# Fitting a minibinder to a bacterial YdhG-like protein

A loop tryptophan presents its broad ring at one site on our target, a bacterial YdhG-like domain-containing protein. Several side chains of an 85-residue helical minibinder gather around it.

Target: MTNEKENIKVNAFIDRLKQWQEEFKILREIINETELTEDYKWMHPCYTLDDKNVVIIQDFKHYCALLFEKGAIMEDPYQSLIQQTKNVQAARQLRFESLDEVNQRRDEIKWYVEEAIRIEKSGKKVPMKKLKTMICLKNYKQN

Starting binder: MSEEEYKEVEEVQSFIMSLFMTEEGAEVQEENPEEVDKFFEKIFSVESLEEVKEVLEERLEKTKNKKRKEKLKILIQIVIEALEQ

Predicted structure:
């Protein structure tokens, strides 16, 4: 039977996964223990607080991830948050490469999800540089 | 597709997702949810950086808002630089 918090489109997405299916089920369980609302946006499971996007579960060839929209201002006591590229100013990822890793890190994952909720409730916004400035910095370093 | 190109495509896909998660991106979603859905269907179906560029260029042509056009141009330039490596 489907859980009341479970979104039908997320069910279909997870059912179709060729990789990371069990990892997605566990990540989903952890997030659904919190007050976040499960939605489906941009072809992925997306979790919101009062219609504000907080975290997305992502699948890639070599890892799956949680992408936190305001990751740059979250506390990072496990030193696990990853900036995907220098162009990504606000969002940060937690990355996982196996089912065992997700299972071993359950308390850590829950902590980061609750931290993201705390940040969203605070109303804080991430200070942002203009994208044009970011492009100039990248080109300079490549020289 | 090489391992390096897969990584670059995935980084751009993740970056695009992060842009839409913001309040500004949520406004774009609310204004035309069907068009955003079609855009992401294309973005996650690409098999190369060249295809990413083509999808972004198509969206640029349909975009009228000046600030949104400038963000798309910057994103396209990031993809062009990755292609030139």
């Amino acid at each position: 039977m489907t859980n009341e918090k479970e979104n039908i489109k997320v069910n279909a997405f997870i059912d179709r996964l060729k990789q990371w299916q069990e990892e997605f089920k566990i990540l989903r369980e952890i997030i659904n223990e919190t007050e976040l609302t499960e939605d489906y946006k941009w072809m992925h499971p997306c979790y919101t607080l009062d219609d504000k996007n907080v975290v997305i579960i992502q699948d890639f060839k070599h890892y799956c991830a949680l992408l936190f929209e305001k990751g740059a201002i979250m506390e990072d006591p496990y030193q696990s948050l990853i900036q995907q590229t220098k162009n990504v100013q606000a969002a940060r990822q937690l990355r996982f490469e196996s089912l065992d890793e997700v299972n071993q890190r359950r308390d850590e994952i829950k902590w980061y999800v609750e931290e993201a909720i705390r940040i969203e409730k605070s109303g804080k916004k991430v200070p942002m540089k203009k994208l044009k400035t970011m492009i100039c910095l990248k080109n300079y370093k490549q020289n | 597709m090489s391992e390096e190109e897969y990584k670059e495509v995935e980084e751009v896909q993740s970056f695009i997702m992060s842009l839409f998660m913001t309040e500004e991106g949520a406004e774009v979603q609310e204004e035309n949810p069907e068009e955003v859905d079609k855009f992401f269907e294309k973005i996650f179906s690409v098999e190369s950086l060249e295809e990413v560029k083509e999808v972004l260029e198509e969206r640029l042509e349909k975009t009228k808002n000046k600030k949104r056009k400038e963000k798309l141009k910057i994103l396209i330039q990031i993809v062009i630089e990755a292609l030139e490596q």

That tryptophan is the target's Trp42. All structures and binding outcomes here are computed, not measured. Each mutant carries replacements in the binder and is compared with the baseline, the best design so far.

## The central helix and its neighbours

The binder's Met17, on helix 1, rests against the target's His44, Ile56 and Gln58. Should Met17→Trp bind worse than the starting baseline?

Prediction: Yes, worse. The ring also reaches target Phe60, but binder Ser14 and Met21 lose hydrogen bonds to Gln58 and Asn53, respectively. Its bulk may displace these neighbours.

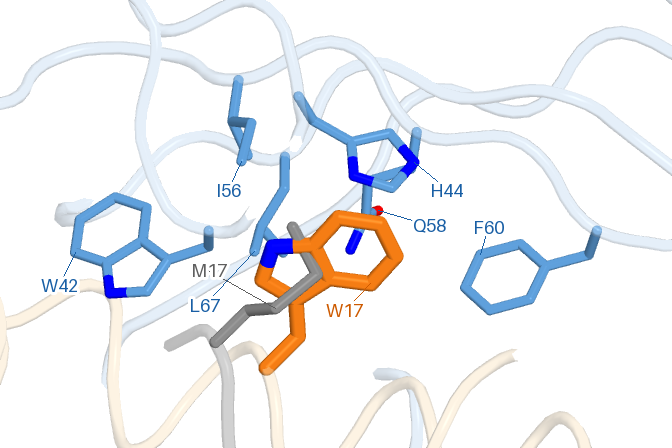
Met17→Trp near His44, Ile56, Gln58 and Phe60, with the old side chain gray, the new orange and target residues blue. Each close-up shows one of several predicted models, with close polar atoms joined by dashes; a bond that most other predictions lack is treated as absent in the text.

Binder Ser14 hydrogen-bonds to the target's Gln58 and Gln84 and touches Phe60, while binder Phe40 meets Trp42 and Met43. Is binding up, down or flat after Ser14→Asp with Phe40→Asn?

Prediction: Far down. Aspartate adds a hydrogen bond to target Gln93, and asparagine loses Met43. Burying a charge, removing a hydrophobic ring, or both could be responsible.

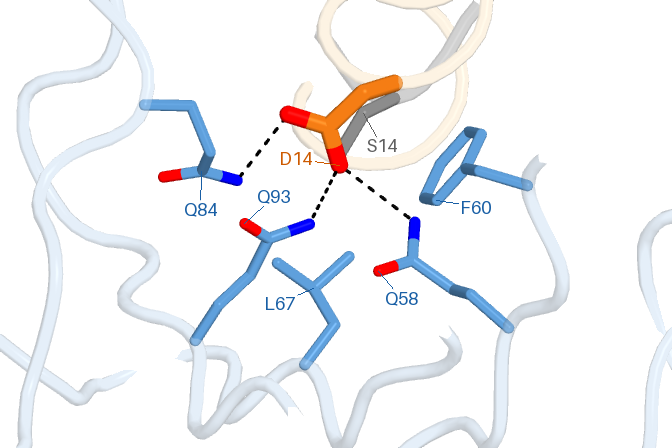
Ser14→Asp among target Gln58, Phe60, Gln84 and Gln93.

## The outskirts

Glu30, on binder helix 2, makes no lasting contact with the target. Would Glu30→Lys bind more weakly or more strongly?

Prediction: More strongly, most likely. Lysine makes no lasting contact either, so contacts do not explain the gain. This mutant becomes the baseline.

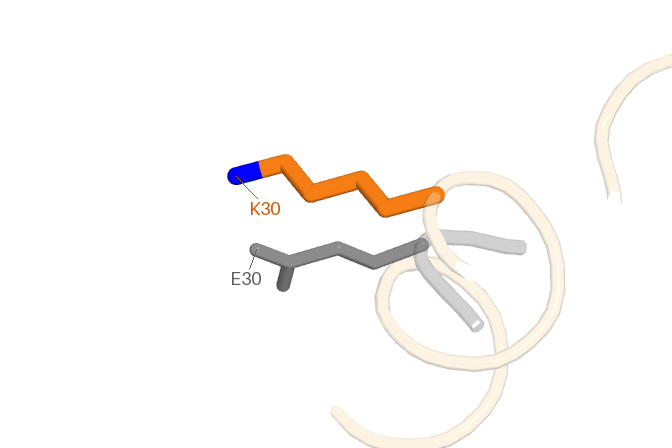
Glu30→Lys, with no target residue near enough to draw.

Gln77, on binder helix 5, leans on target Ile135. With Gln77→Glu, does the binder hold on any differently?

Prediction: Not really. The Ile135 contact disappears, suggesting it contributes little. The baseline keeps glutamine.

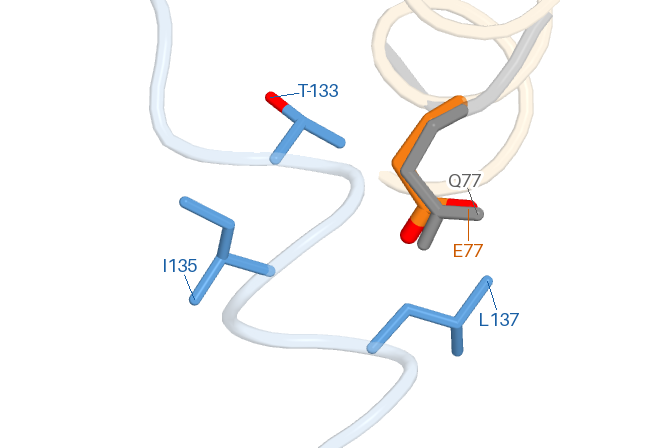
Gln77→Glu near target Thr133, Ile135 and Leu137.

## The target's strands and their rim

Binder Met21 nestles among the target's Trp42, Asn53, Val55, Ile56, Leu67 and Glu69, and binder Phe44 touches Met43 and His44. How does Met21→Pro with Phe44→Ile change affinity?

Prediction: It probably lowers it greatly. Isoleucine keeps its partners, but proline loses Val55 and Glu69, and binder Ser14 loses its hydrogen bonds. Proline may underfill the site and distort the helix, though neither replacement is tested alone.

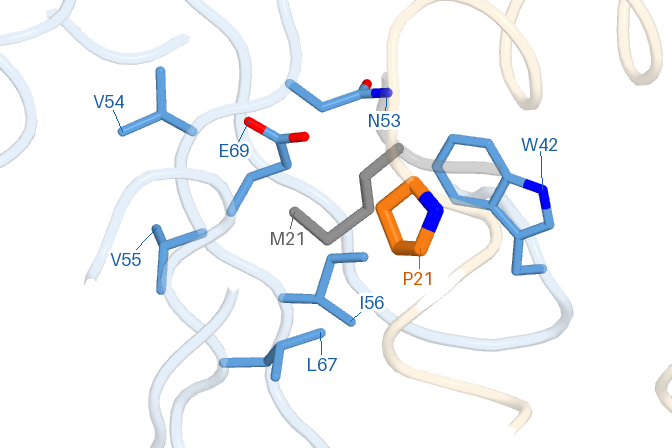
Met21→Pro amid target Trp42, Asn53, Ile56 and Leu67.

Binder Glu23 only grazes target Lys52. Does Glu23→Asp leave binding better or worse?

Prediction: Neither; it looks about equal. Aspartate forms salt bridges with target Lys52 and Lys125, perhaps worth little where water competes. Glu23 stays.

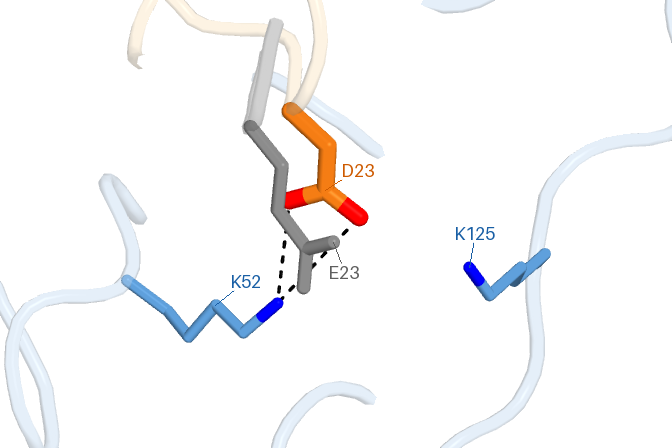
Glu23→Asp with target Lys52 and Lys125.

Binder Ser14 bonds to the target's Gln58 and Gln84, and Met21 sits against Ile56 and Leu67. Should Ser14→Arg with Met21→Arg bind worse than the baseline?

Prediction: Yes, far worse. No reliable bound arrangement emerges, so the new contacts are unknown. Long, charged side chains plausibly fit poorly at one or both positions.

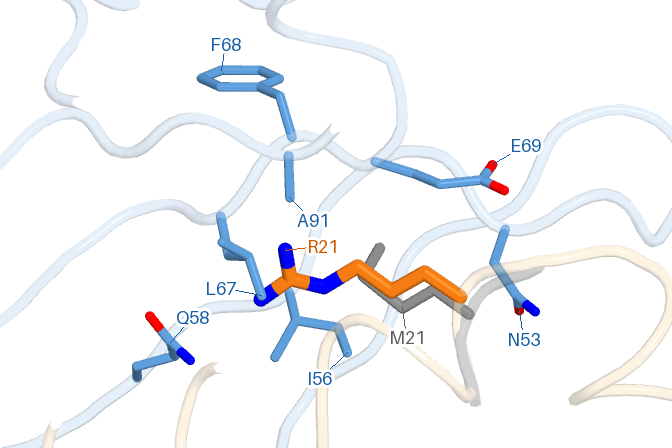
Met21→Arg, overlaid on the baseline's pose, near target Asn53, Ile56, Leu67 and Glu69.

## Along the flanking loops

Binder Glu11 touches target Thr85, and binder Gln29 hydrogen-bonds to Trp42. Up, down or flat after Glu11→Gly with Gln29→Tyr?

Prediction: Down. Glycine only brushes Gln84 and Thr85, while tyrosine lies against target Lys41 and Trp42 without the hydrogen bond. That loss, or a helix loosened by glycine, could explain it.

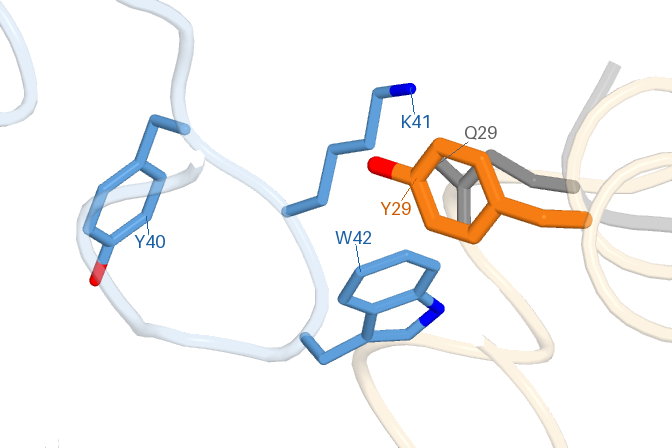
Gln29→Tyr beside target Tyr40, Lys41 and Trp42.

Binder Gln13 scarcely reaches target Phe60. Would Gln13→Met make binding weaker or stronger?

Prediction: Much weaker, most likely. Methionine settles against Phe60, and new salt bridges appear elsewhere. These apparently helpful contacts leave the drop unexplained.

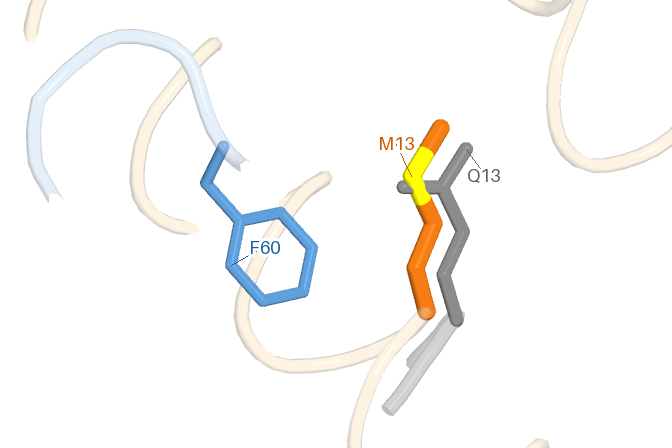
Gln13→Met beside target Phe60.

Binder Tyr6 lies along target Lys61, and binder Glu41 against Met43. Do Tyr6→Arg and Glu41→Lys together change the binder's hold?

Prediction: Yes, it holds on better. Both keep their partners, although arginine brings positive charge close to Lys61. The contacts offer no clear reason, and neither replacement can take sole credit. Both join Lys30 in the baseline.

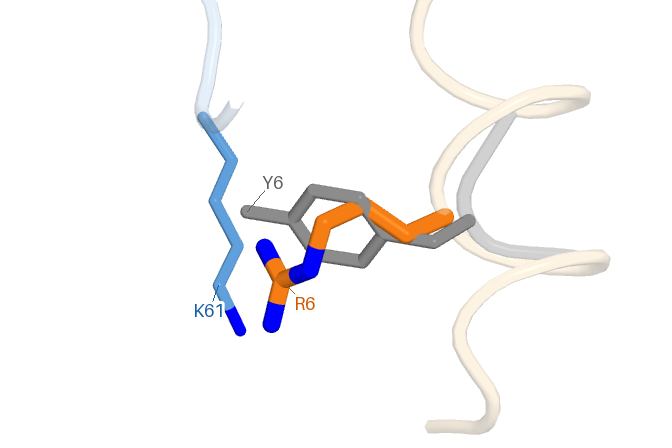
Tyr6→Arg beside target Lys61.

Binder Glu11 still meets target Thr85, and Gln29 still bonds to Trp42. What does Glu11→Leu with Gln29→Tyr do to affinity?

Prediction: It probably lowers it. Leucine touches target Tyr140 instead of Thr85, and tyrosine again gives up the hydrogen bond. Either exchange might be costly.

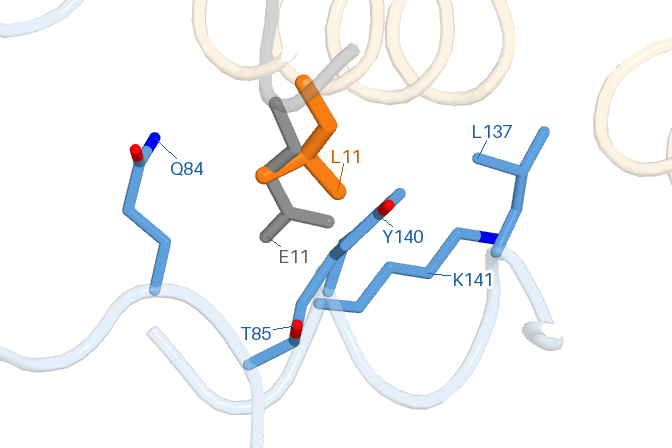
Glu11→Leu near target Gln84, Thr85 and Tyr140.

## The glutamine cluster

The small hydroxyl of binder Ser14 links the target's Gln58 and Gln84. Is binding better or worse with Ser14→Gln alone?

Prediction: Far worse. Glutamine touches target Phe60 and bonds to Gln93, but loses both original bonds, and contacts with Met43 and Asn87 lapse elsewhere. The space seems sized for serine, consistent with the aspartate and arginine mutants.

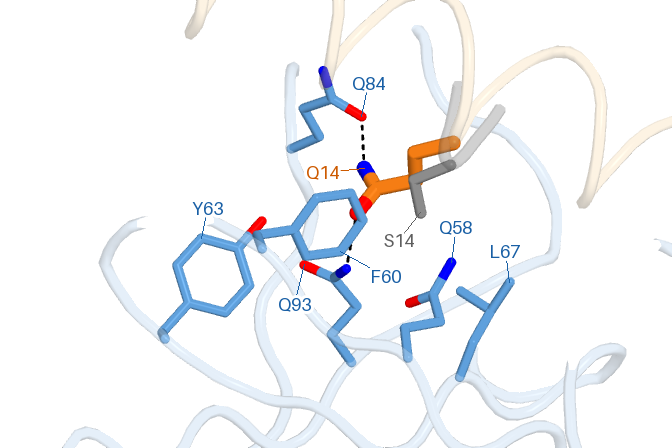
Ser14→Gln among target Gln58, Phe60, Gln84 and Gln93.

## The tryptophan loop and helix 5

Binder Gln29 bonds to target Trp42, while binder Ile78 touches Asn87. Should Gln29→Tyr with Ile78→Val bind worse?

Prediction: Yes, worse than the baseline. Tyrosine rests on Lys41 and Trp42, and valine meets target Ile135 instead. The missing Gln29 hydrogen bond is again a suspect.

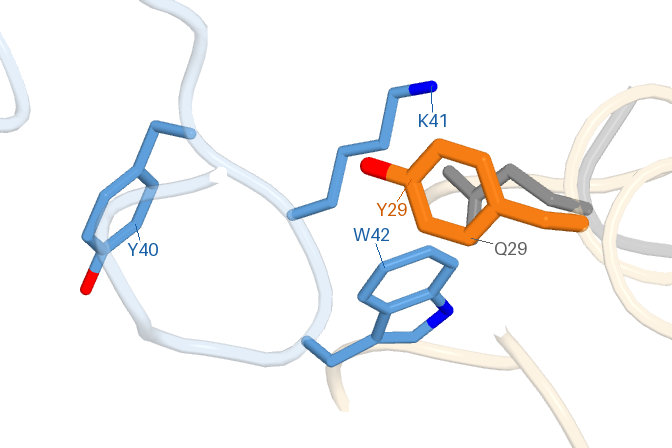
Gln29→Tyr in this paired mutant, with target Lys41 and Trp42.

Now take Gln29→Tyr by itself, changing only that hydrogen-bond partner of target Trp42. Up, down or flat?

Prediction: Down, so this replacement suffices. The ring contacts Lys41 and Trp42, while binder Phe40 loses Met43. Aromatic contact apparently cannot make up for a well-placed amide.

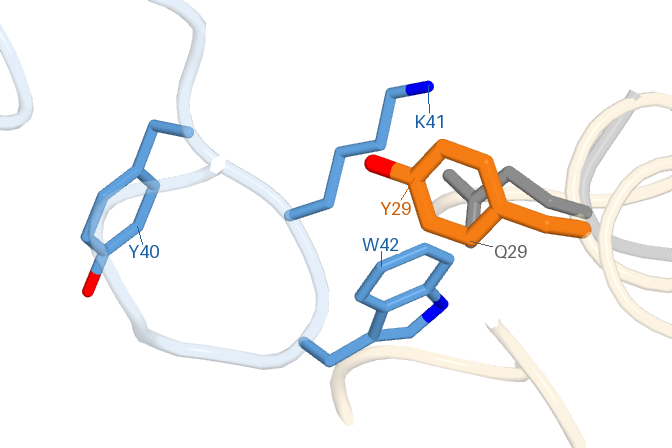
Gln29→Tyr alone, with target Tyr40, Lys41 and Trp42.

Binder Gln77 now just skims target Cys136, while Gln29 holds Trp42. Would Gln29→Tyr with Gln77→Glu bind more weakly or more strongly?

Prediction: More weakly, most likely. Glutamate finds no stable partner, and tyrosine sits as before. A new bond from binder Asp37 to Trp42's backbone seems insufficient compensation.

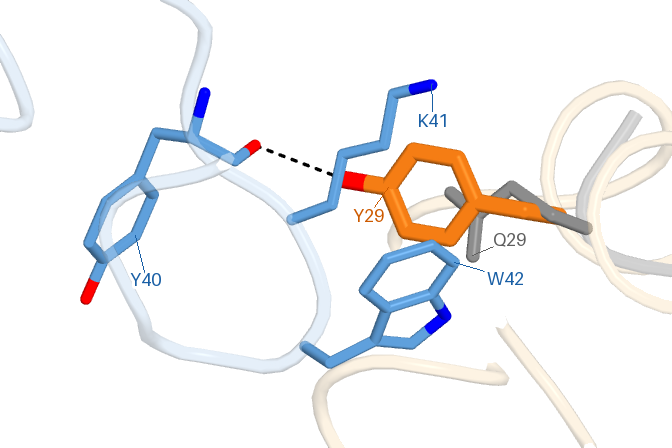
Gln29→Tyr near target Tyr40, Lys41 and Trp42.

Binder Ile80 has no regular partner on the target. Does Ile80→Glu alter the hold?

Prediction: Not really. Glutamate also stays clear of the target, which probably explains why its charge is tolerated. Ile80 stays.

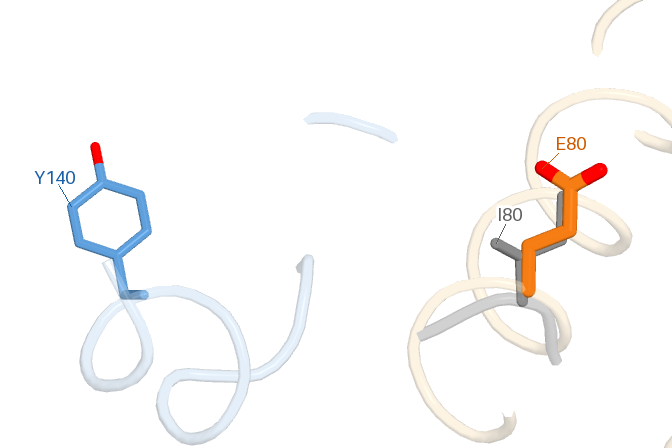
Ile80→Glu with target Tyr140.

Binder Ile78 rests on target Asn87. How does Ile78→Val alone change affinity?

Prediction: It probably leaves it unchanged. The shorter side chain touches target Ile135 instead, apparently an even trade. The baseline keeps isoleucine.

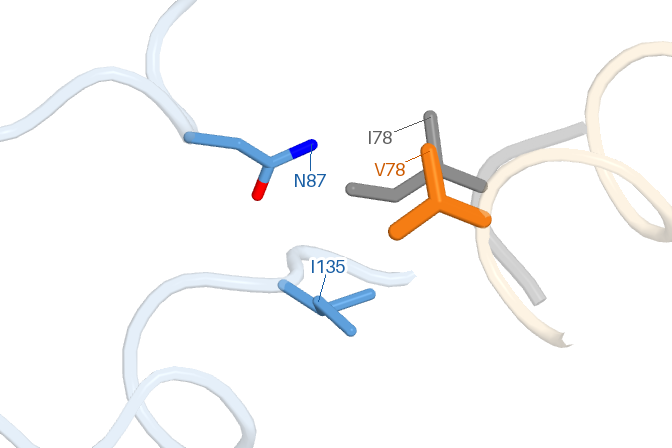
Ile78→Val with target Asn87 and Ile135.

## The middle of the strand surface

Binder Met17 lies across the target's His44, Ile56 and Gln58. Does Met17→Leu leave binding better or worse?

Prediction: Worse. Leucine keeps those partners and adds target Trp42 and Leu67. Together with the tryptophan mutant, this suggests that methionine's flexible, unbranched shape matters more than added contact.

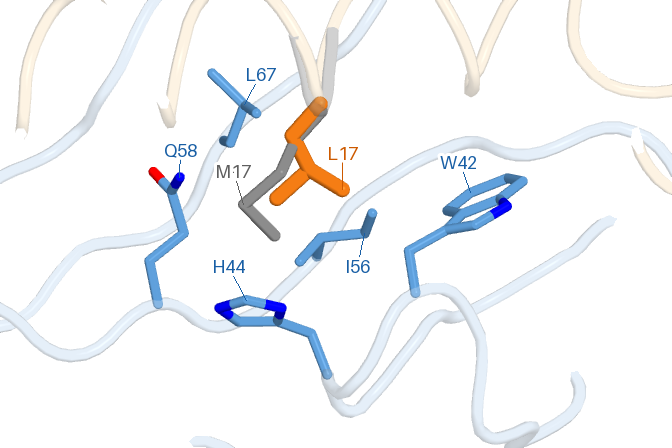
Met17→Leu among target Trp42, His44, Ile56, Gln58 and Leu67.

## The whole interface

The best design carries Tyr6→Arg, Glu30→Lys and Glu41→Lys. It is predicted to bind far better than the start, with a confidently modelled interface.

Final binder: MSEEERKEVEEVQSFIMSLFMTEEGAEVQKENPEEVDKFFKKIFSVESLEEVKEVLEERLEKTKNKKRKEKLKILIQIVIEALEQ

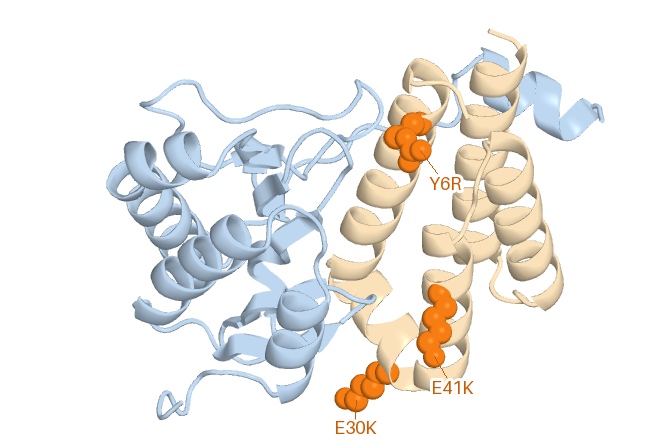
The final complex, with the target pale blue, the binder pale orange and side chains changed from the start as orange spheres.

So what does this target want? The predictions favor a small hydroxyl at binder position 14 for Gln58 and Gln84, a flexible methionine at 17 over the strands, and an amide at 29 for Trp42. They also favor keeping binder Met21 against the strands and Phe40 and Phe44 around the tryptophan loop, though that evidence comes only from paired replacements.

All the retained replacements make the binder more positive, but charge is not established as the cause. Binder positions 23, 77, 78 and 80 tolerate the changes tried without predicted gain.

The predictions argue against larger residues at 14, leucine or tryptophan at 17, tyrosine at 29 and methionine at 13, and less directly against proline or arginine at 21. They favor preserving the existing hydrogen bonds and close fit over simply adding contacts.